# Question by question: mutations in a nanobody against ATG10

The target is ATG10 from Auxenochlorella protothecoides, a ubiquitin-like-conjugating enzyme that works in autophagy. The binder is a nanobody. Structures and binding outcomes here are all computed, and only experiments could confirm them.

Target sequence: MLDPVEFKLGAQELARAWAEVCPGGPLWEWVPQMTAFASSKGGGYLQLARVPVRGEGGSVAFFTYHILYSPSYRVPVLHFTAHDSAGATIHGLDILPHLPGPADGDASPLDSVLSQEDHPFLDEPFFQVHPCASQDTLALMLRGARGIPQGTSQLLRYMIAWLSVAAQPVGLAVPLSLHLQTQPGP

Starting nanobody, the first template: QVQLVESGGGVVQTGDSLMLSCTVSGHTISRNAMGWFRQTPRKQREFVAAISSSGRRKIYGNSVKGRFTVSRDNAKNMVYLRMNSLKPEDTAVYFCAVDLTFSFRVDREGKYDYWGQGTQVTVSS

Here is the predicted structure of the unmutated complex.
């Protein structure tokens, strides 16, 4: 779990590490928020804008991902919105061709993983990966790390592990080389 | 104040075609999935068809697949069900419904928030 200050520091480290492994690709950008309660919500969010995602039948949508802080769960939360090639927002069932399919083709597991809710800062509908859907897997990846991460390298490790789990249901590619950024130097 | 009104029902012969309309008032449906269900007196409501907000995804119940076509006109706030090759077993009250919650399980009646009163379709042998 993270406090809002640790979230901001971890998010900034994730953006830096991502830029080192994806120098030519879309980059995470910190978007500060200056509202009265923004500090308790982590002070802003990360944005990865207009990522092209090819769907079934070769159609292309442009996904924008946000990483926000959840004060109630004390963890990062992955949000996204998508637009088709004509610029129309994609809602509900129309997102399915651009997401990874379930193993048996049954879409019912997505009801427990995804919802569509207003963005906490933008007052626009975004898809949200539910925070509880990833917590058990994250705990296993961190080998029982239960406390607040210590130091910047541990914050970065937490953020990378979290993103690797949260990105799976929505098919956001997380470079494997990103994990090399958390290893001790020679 | 969200109201759905079905129309176009009636009595037809086996093999005929019929088109149902659903007019929605009190809410703009351009962001919402819409569904068609049917019910006979002795059975639970059966899923017939659903259509995504854009109209690009259409889902059909097994008993009507290949014979029925769902469509929508978001500018008119309407949804349609074209029924071809009608059979006596298609005789039912047909209902339209709107999903306000962006559910991925549109084949389940419990996922719909508002329902029309229904229109009777009777197919004579």
């Amino acid at each position: 779990m993270l406090d809002p200050v640790e979230f901001k520091l971890g998010a900034q480290e994730l953006a830096r590490a991502w830029a080192e492994v994806c120098p030519g690709g879309p980059l995470w950008e910190w978007v500060p928020q200056m509202t009265a309660f923004a500090s308790s919500k982590g002070g802003g969010y990360l944005q990865l804008a207009r990522v092209p995602v090819r769907g079934e039948g070769g159609s292309v949508a442009f996904f924008t991902y946000h990483i926000l802080y959840s004060p109630s769960y004390r963890v990062p939360v992955l949000h996204f919105t998508a637009h088709d090639s004509a610029g129309a927002t994609i809602h509900g069932l129309d997102i399915l061709p651009h997401l990874p399919g379930p193993a048996d083709g049954d879409a019912s597991p997505l009801d427990s993983v995804l919802s569509q809710e207003d963005h906490p800062f933008l007052d626009e509908p975004f898809f949200q990966v539910h925070p509880c859907a990833s917590q058990d897997t994250l705990a296993l990846m961190l080998r029982g790390a239960r406390g607040i991460p210590q130091g910047t390298s541990q914050l970065l490790r937490y953020m990378i592990a979290w993103l690797s789990v949260a990105a799976q249901p929505v098919g956001l590619a997380v470079p494997l080389s990103l994990h090399l950024q958390t290893q001790p130097g020679p | 104040q969200v109201q759905l009104v079905e129309s176009g029902g009636g009595v037809v012969q086996t093999g005929d075609s019929l088109m149902l309309s659903c007019t929605v008032s009190g809410h703009t449906i351009s962001r919402n999935a819409m569904g068609w269900f049917r019910q006979t007196p002795r059975k639970q409501r059966e899923f017939v068809a659903a259509i995504s907000s854009s109209g690009r995804r259409k889902i059909y119940g097994n008993s009507v697949k290949g014979r029925f076509t769902v469509s929508r006109d978001n500018a008119k706030n309407m949804v349609y069900l074209r029924m071809n090759s009608l059979k006596p077993e298609d005789t039912a009250v047909y209902f339209c419904a709107v999903d306000l919650t962006f559910s991925f399980r549109v084949d389940r009646e419990g996922k719909y928030d508002y329902w029309g009163q229904g229109t009777q379709v009777t197919v004579s042998s």

Residues are numbered sequentially along each chain. The site on the target mixes greasy residues (L93, I95, L96, L110, L114, F127) with two acids, D94 and D111. In the starting model, the binder's CDR2 lies near L93 and D94, while F104 in CDR3 sits among the greasy residues. Each mutant is compared with the template of the moment.

## S52T

Q: Binder residue S52, in CDR2, touches target L93 and hydrogen-bonds to D94. What does S52T do to the binder's affinity for the target?

A: Lowers it, by a large predicted margin, so the template stays. The model no longer settles on a binding pose, leaving no new contacts to read. Threonine keeps the hydroxyl but adds a methyl group, so the likely problem is bulk.

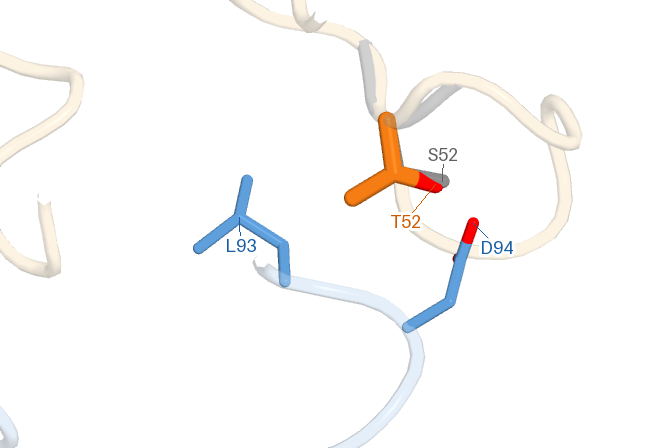
S52T beside target residues L93 and D94, with the old side chain gray, the new one orange and the target blue, the variant being laid onto the template's pose. Only one of the repeated predictions is pictured each time, with dashes for its possible hydrogen bonds; the discussion ignores those that don't recur across predictions.

## K58T/R105D

Q: K58, in CDR2, has no steady target contact; R105, in CDR3, lies against target S108 and D111. What happens to affinity for the target when K58T/R105D is introduced into the binder?

A: Affinity is predicted to fall sharply, and the template is kept. No dependable pose emerges. Placing an acid near the target's D111 probably causes charge repulsion, though the two mutations are not separated here.

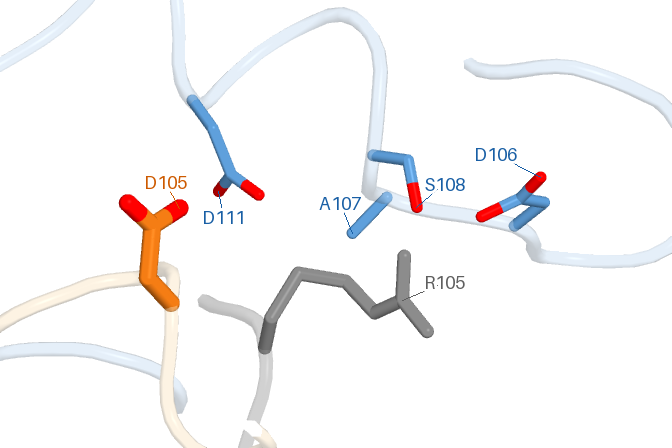
R105D near target residues D106, A107, S108 and D111.

## S53D/R57I/F104R

Q: In CDR2, S53 hydrogen-bonds to target D94 and R57 rests on L93 and L96. In CDR3, F104 contacts L93, I95, L96, L110, L114 and F127, and its backbone bonds to D111. Does S53D/R57I/F104R reduce binding to the target?

A: Yes, the prediction is a large reduction, and the template is unchanged. The modelled complex loses its definite arrangement. A charged arginine suits a greasy pocket poorly, and an aspartate near D94 may repel it; the shares of blame remain unknown.

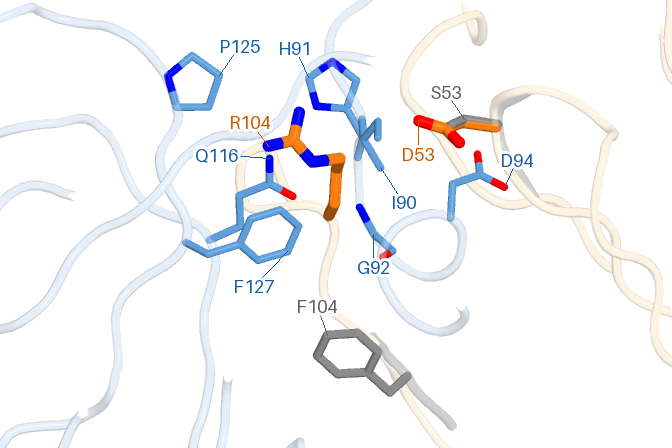
S53D and F104R, laid onto the template's pose, near target residues I90, H91, G92, D94, Q116, P125 and F127.

## R57Y/F104W

Q: R57 still rests on target L93 and L96, and F104 still fills the greasy patch. If you tried R57Y/F104W in the binder, what outcome for binding would you anticipate?

A: A steep decline, according to the model, so the template carries on. The placement is too uncertain to give contacts. Tryptophan is greasy like phenylalanine but larger, so it may not fit, although R57Y could contribute.

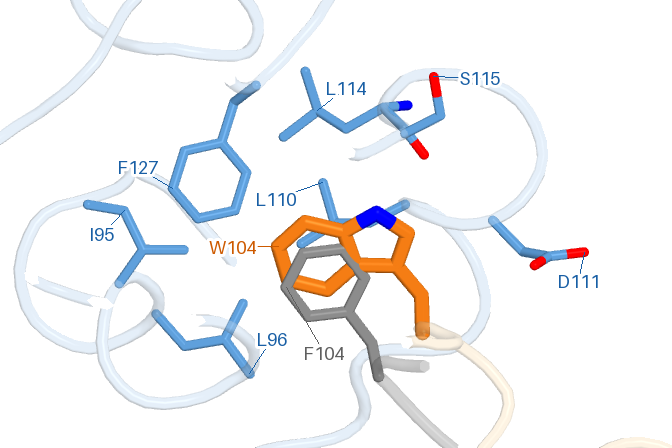
F104W near target residues I95, L96, D111, L114 and F127.

## R31K/F104W

Q: R31, in CDR1, packs against target H91, and F104 is in the same greasy surroundings as before. How does R31K/F104W alter the way the binder recognises the target?

A: Recognition is predicted to worsen greatly, and the template holds its place. Again no trustworthy pose appears. R31K preserves the positive charge, so the bulk of tryptophan is a reasonable suspect, but this pair cannot prove it.

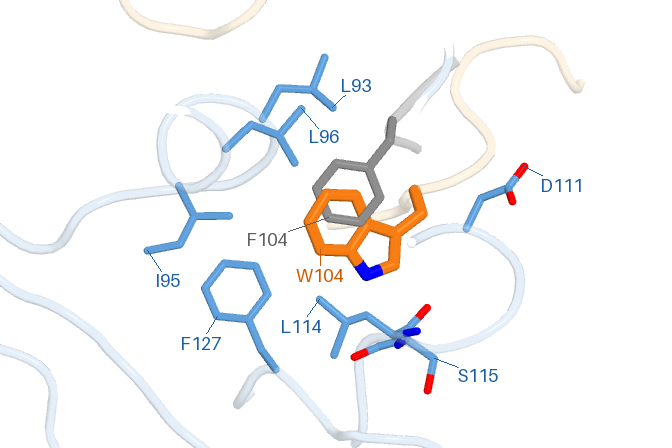
F104W near target residues L93, I95, L96, D111, L114 and F127.

## R57Y

Q: Here R57, which lies on target L93 and L96, changes alone. True or false: the R57Y variant binds the target less tightly than the running best does.

A: True; it is predicted to bind less tightly, a plain loss, and the template remains. Y57 still touches both L93 and L96, so the listed contacts do not explain the drop.

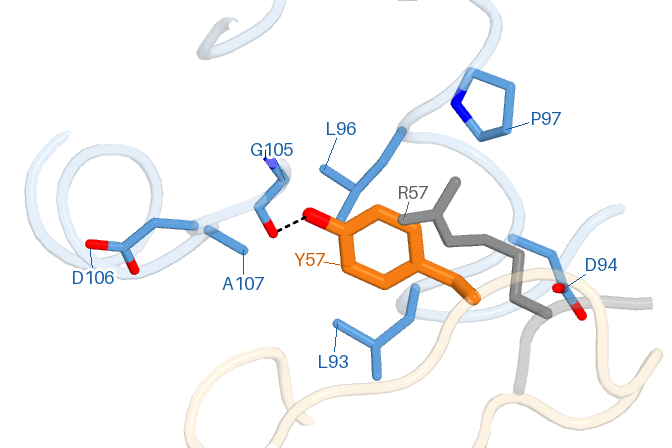
R57Y near target residues L93, D94, L96 and P97.

## K111R

Q: K111, late in CDR3, makes only a marginal contact with target D111. What does K111R do to the binder's affinity for the target?

A: Lowers it, with a large predicted loss, and the template is retained. The binding pose becomes unclear. Both side chains are positively charged, so charge offers no explanation, and the contacts supply none either.

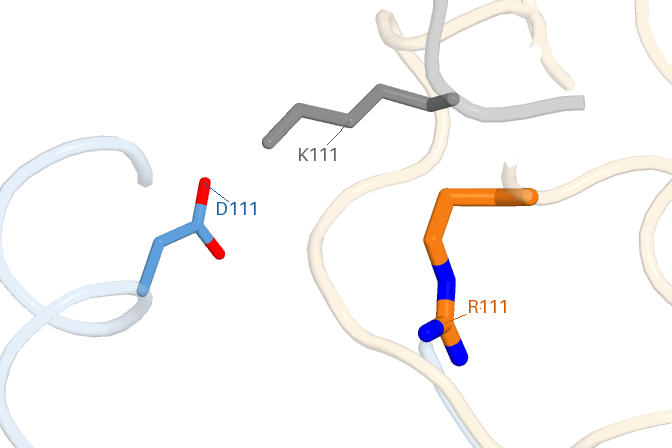
K111R near target residue D111.

## R57I/R105S

Q: R57 contacts target L93 and L96, while R105 lies against S108 and D111. What happens to affinity for the target when R57I/R105S is introduced into the binder?

A: Affinity is predicted to rise clearly, and this mutant becomes the template. I57 now rests on P97, and S105 hydrogen-bonds to D111 through its backbone and again beyond it; F102 loses H91. A greasy side chain near P97 and a small polar one near D111 plausibly suit their surroundings, but the gain belongs to the pair.

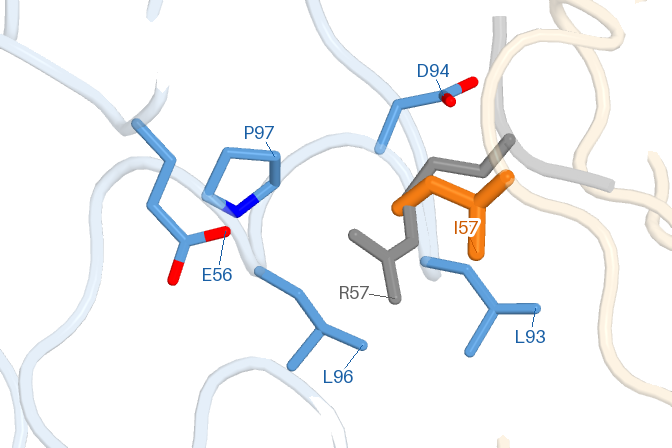
R57I near target residues L93, D94, L96 and P97.

## I57L/S103R/F104V

Q: In the new template, I57 touches target P97, S103 hydrogen-bonds to D111, and F104 contacts I95, L96, A107, L110 and L114 while its backbone bonds to D111. Does I57L/S103R/F104V reduce binding to the target?

A: Yes, by a large predicted amount, so the template stands. No pose can be relied on. Valine is smaller than phenylalanine and probably fills the greasy patch less well, but three mutations share this result.

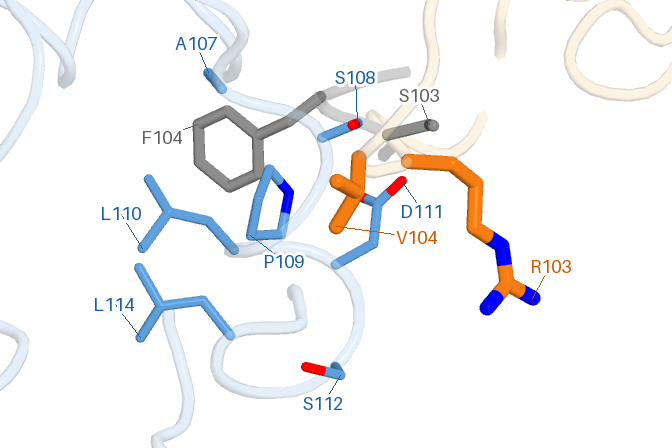
S103R and F104V, laid onto the template's pose, near target residues A107, S108, L110, D111 and L114.

## S53A

Q: S53 hydrogen-bonds to target D94. If you tried S53A in the binder, what outcome for binding would you anticipate?

A: An improvement, clear in the prediction, and S53A joins the template. A53 bonds to D94 through its backbone, and binder K111 gains a salt bridge with target D111. The serine hydroxyl therefore seems dispensable here.

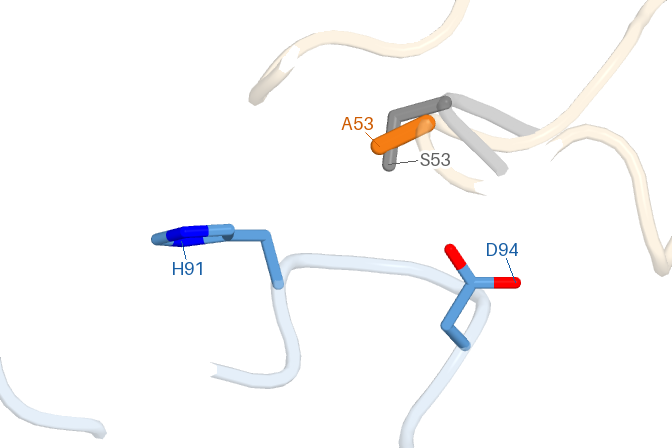
S53A near target residues H91 and D94.

## F104W/S105D

Q: F104 packs among target L93, I95, L96, A107, L110 and L114, with a backbone bond to D111; S105 also hydrogen-bonds to D111. How does F104W/S105D alter the way the binder recognises the target?

A: Recognition is predicted to worsen greatly, leaving the template as it was. The model finds no convincing pose. Extra bulk at 104 and an acid facing D111 are both plausible causes, and they cannot be told apart.

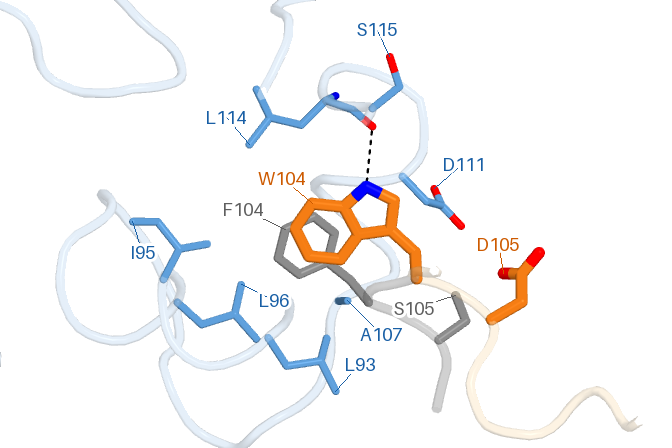
F104W and S105D near target residues L93, I95, L96, A107, D111 and L114.

## N32D

Q: N32, in CDR1, has no steady contact with the target. True or false: the N32D variant binds the target less tightly than the running best does.

A: True; weaker binding is predicted, a plain loss, and the template is kept. D32 makes no steady contact either. Elsewhere, F102 gains L93 and F104 gains D111, while I57 loses L93 and K111 loses its salt bridge. These mixed shifts give no clear reason.

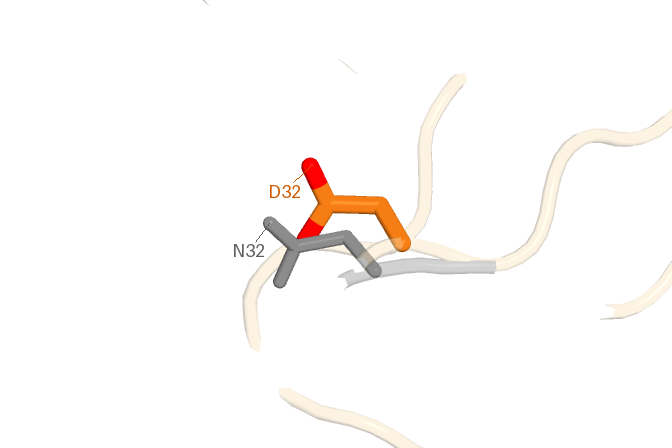
N32D, with no target residue close enough to be drawn.

## I57F/F102R

Q: I57 touches target L93 and P97, and F102, in CDR3, packs against H91, G92 and Q116. What does I57F/F102R do to the binder's affinity for the target?

A: Lowers it, by a large predicted step, so the template continues. F57 keeps L93 but loses P97. R102 keeps Q116, adding a hydrogen bond, but loses H91 and G92, and K111's salt bridge disappears. Losing an aromatic ring at 102 may matter, though the pair hides each share.

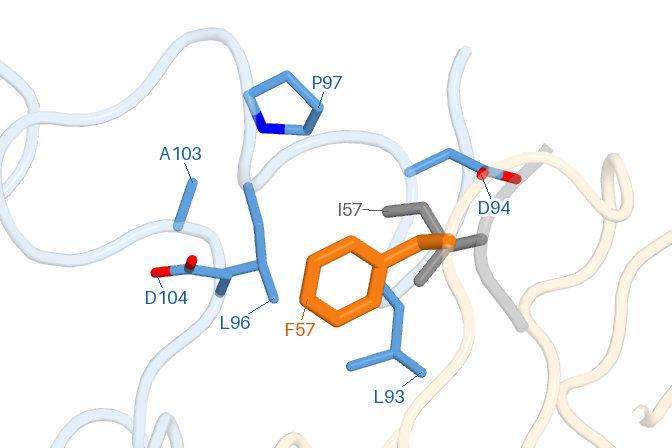
I57F near target residues L93, D94, L96 and P97.

## F104I/R108D

Q: F104 still fills the greasy patch, and R108, in CDR3, only grazes target S108. What happens to affinity for the target when F104I/R108D is introduced into the binder?

A: Affinity is predicted to fall steeply, and the template persists. The pose is lost. Isoleucine is greasy but lacks the aromatic ring, which may leave the patch poorly filled; R108D's part is unresolved.

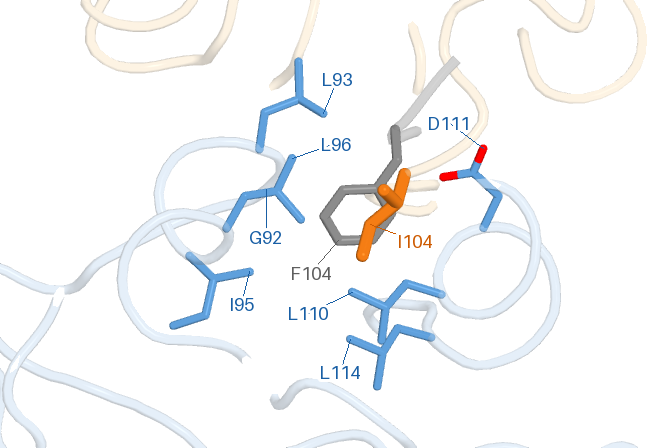
F104I near target residues L93, I95, L96, L110, D111 and L114.

## A33T/D99Q/R108D

Q: A33, in CDR1, and D99, in CDR3, have no steady target contact, and R108 only grazes S108. Does A33T/D99Q/R108D reduce binding to the target?

A: No, it is predicted to increase it clearly, and the mutant becomes the template. T33 brushes L93, while Q99 and D108 make no steady contact. F102 gains L93; F104 gains D111 but loses L93, and K111's salt bridge goes. The contacts do not show which mutation helps.

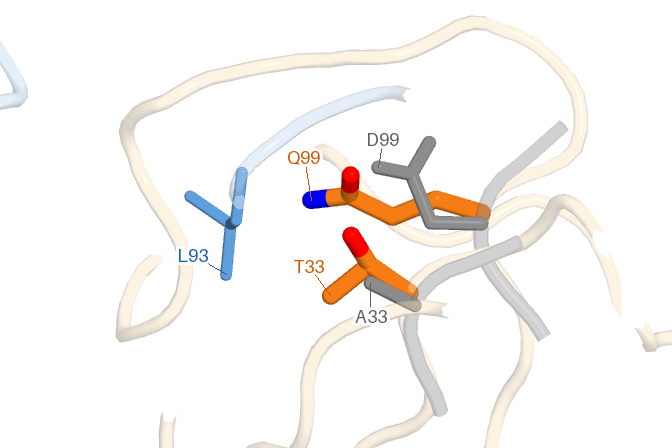
A33T and D99Q near target residue L93.

## The final design

The last template is the overall best, predicted to bind far better than the start. It carries A33T, S53A, R57I, D99Q, R105S and R108D.

Final nanobody: QVQLVESGGGVVQTGDSLMLSCTVSGHTISRNTMGWFRQTPRKQREFVAAISASGRIKIYGNSVKGRFTVSRDNAKNMVYLRMNSLKPEDTAVYFCAVQLTFSFSVDDEGKYDYWGQGTQVTVSS

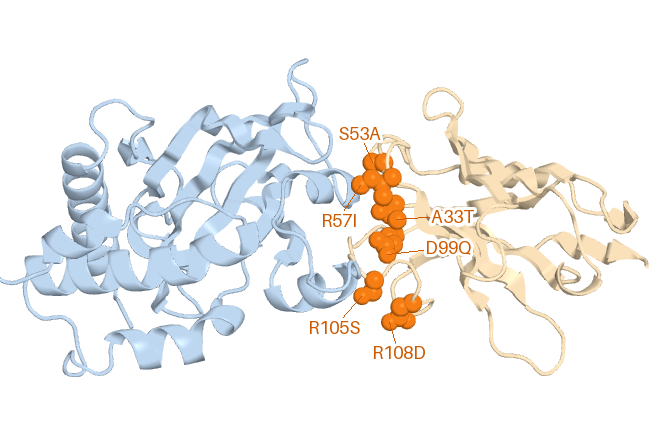
The whole final complex, with the target pale blue, the binder pale orange and the side chains that differ from the start as orange spheres.

## What this target wants from a binder

Q: Which positions carry the interface, and what does each need?

A: The predictions favor phenylalanine at 104, set among I95, L96, A107, L110 and L114. Arginine, tryptophan, valine and isoleucine there all came with large predicted losses, though always alongside other mutations. Phenylalanine at 102 also looks worth keeping, on thinner evidence.

Around D94, the predictions favor small residues: serine at 52, where threonine alone is costly, and alanine at 53. At 57, isoleucine arrived with a gain shared with R105S, while tyrosine alone did worse. Near D111, serine at 105 fits the best design, and both mutants with aspartate there did badly in company.

Q: What is best avoided?

A: Acids facing D94 or D111, and a change of size or charge at 104, are the main predicted risks. N32D and K111R also look unfavorable, for reasons the contacts do not reveal. K111's salt bridge seems optional, since the final design lacks it.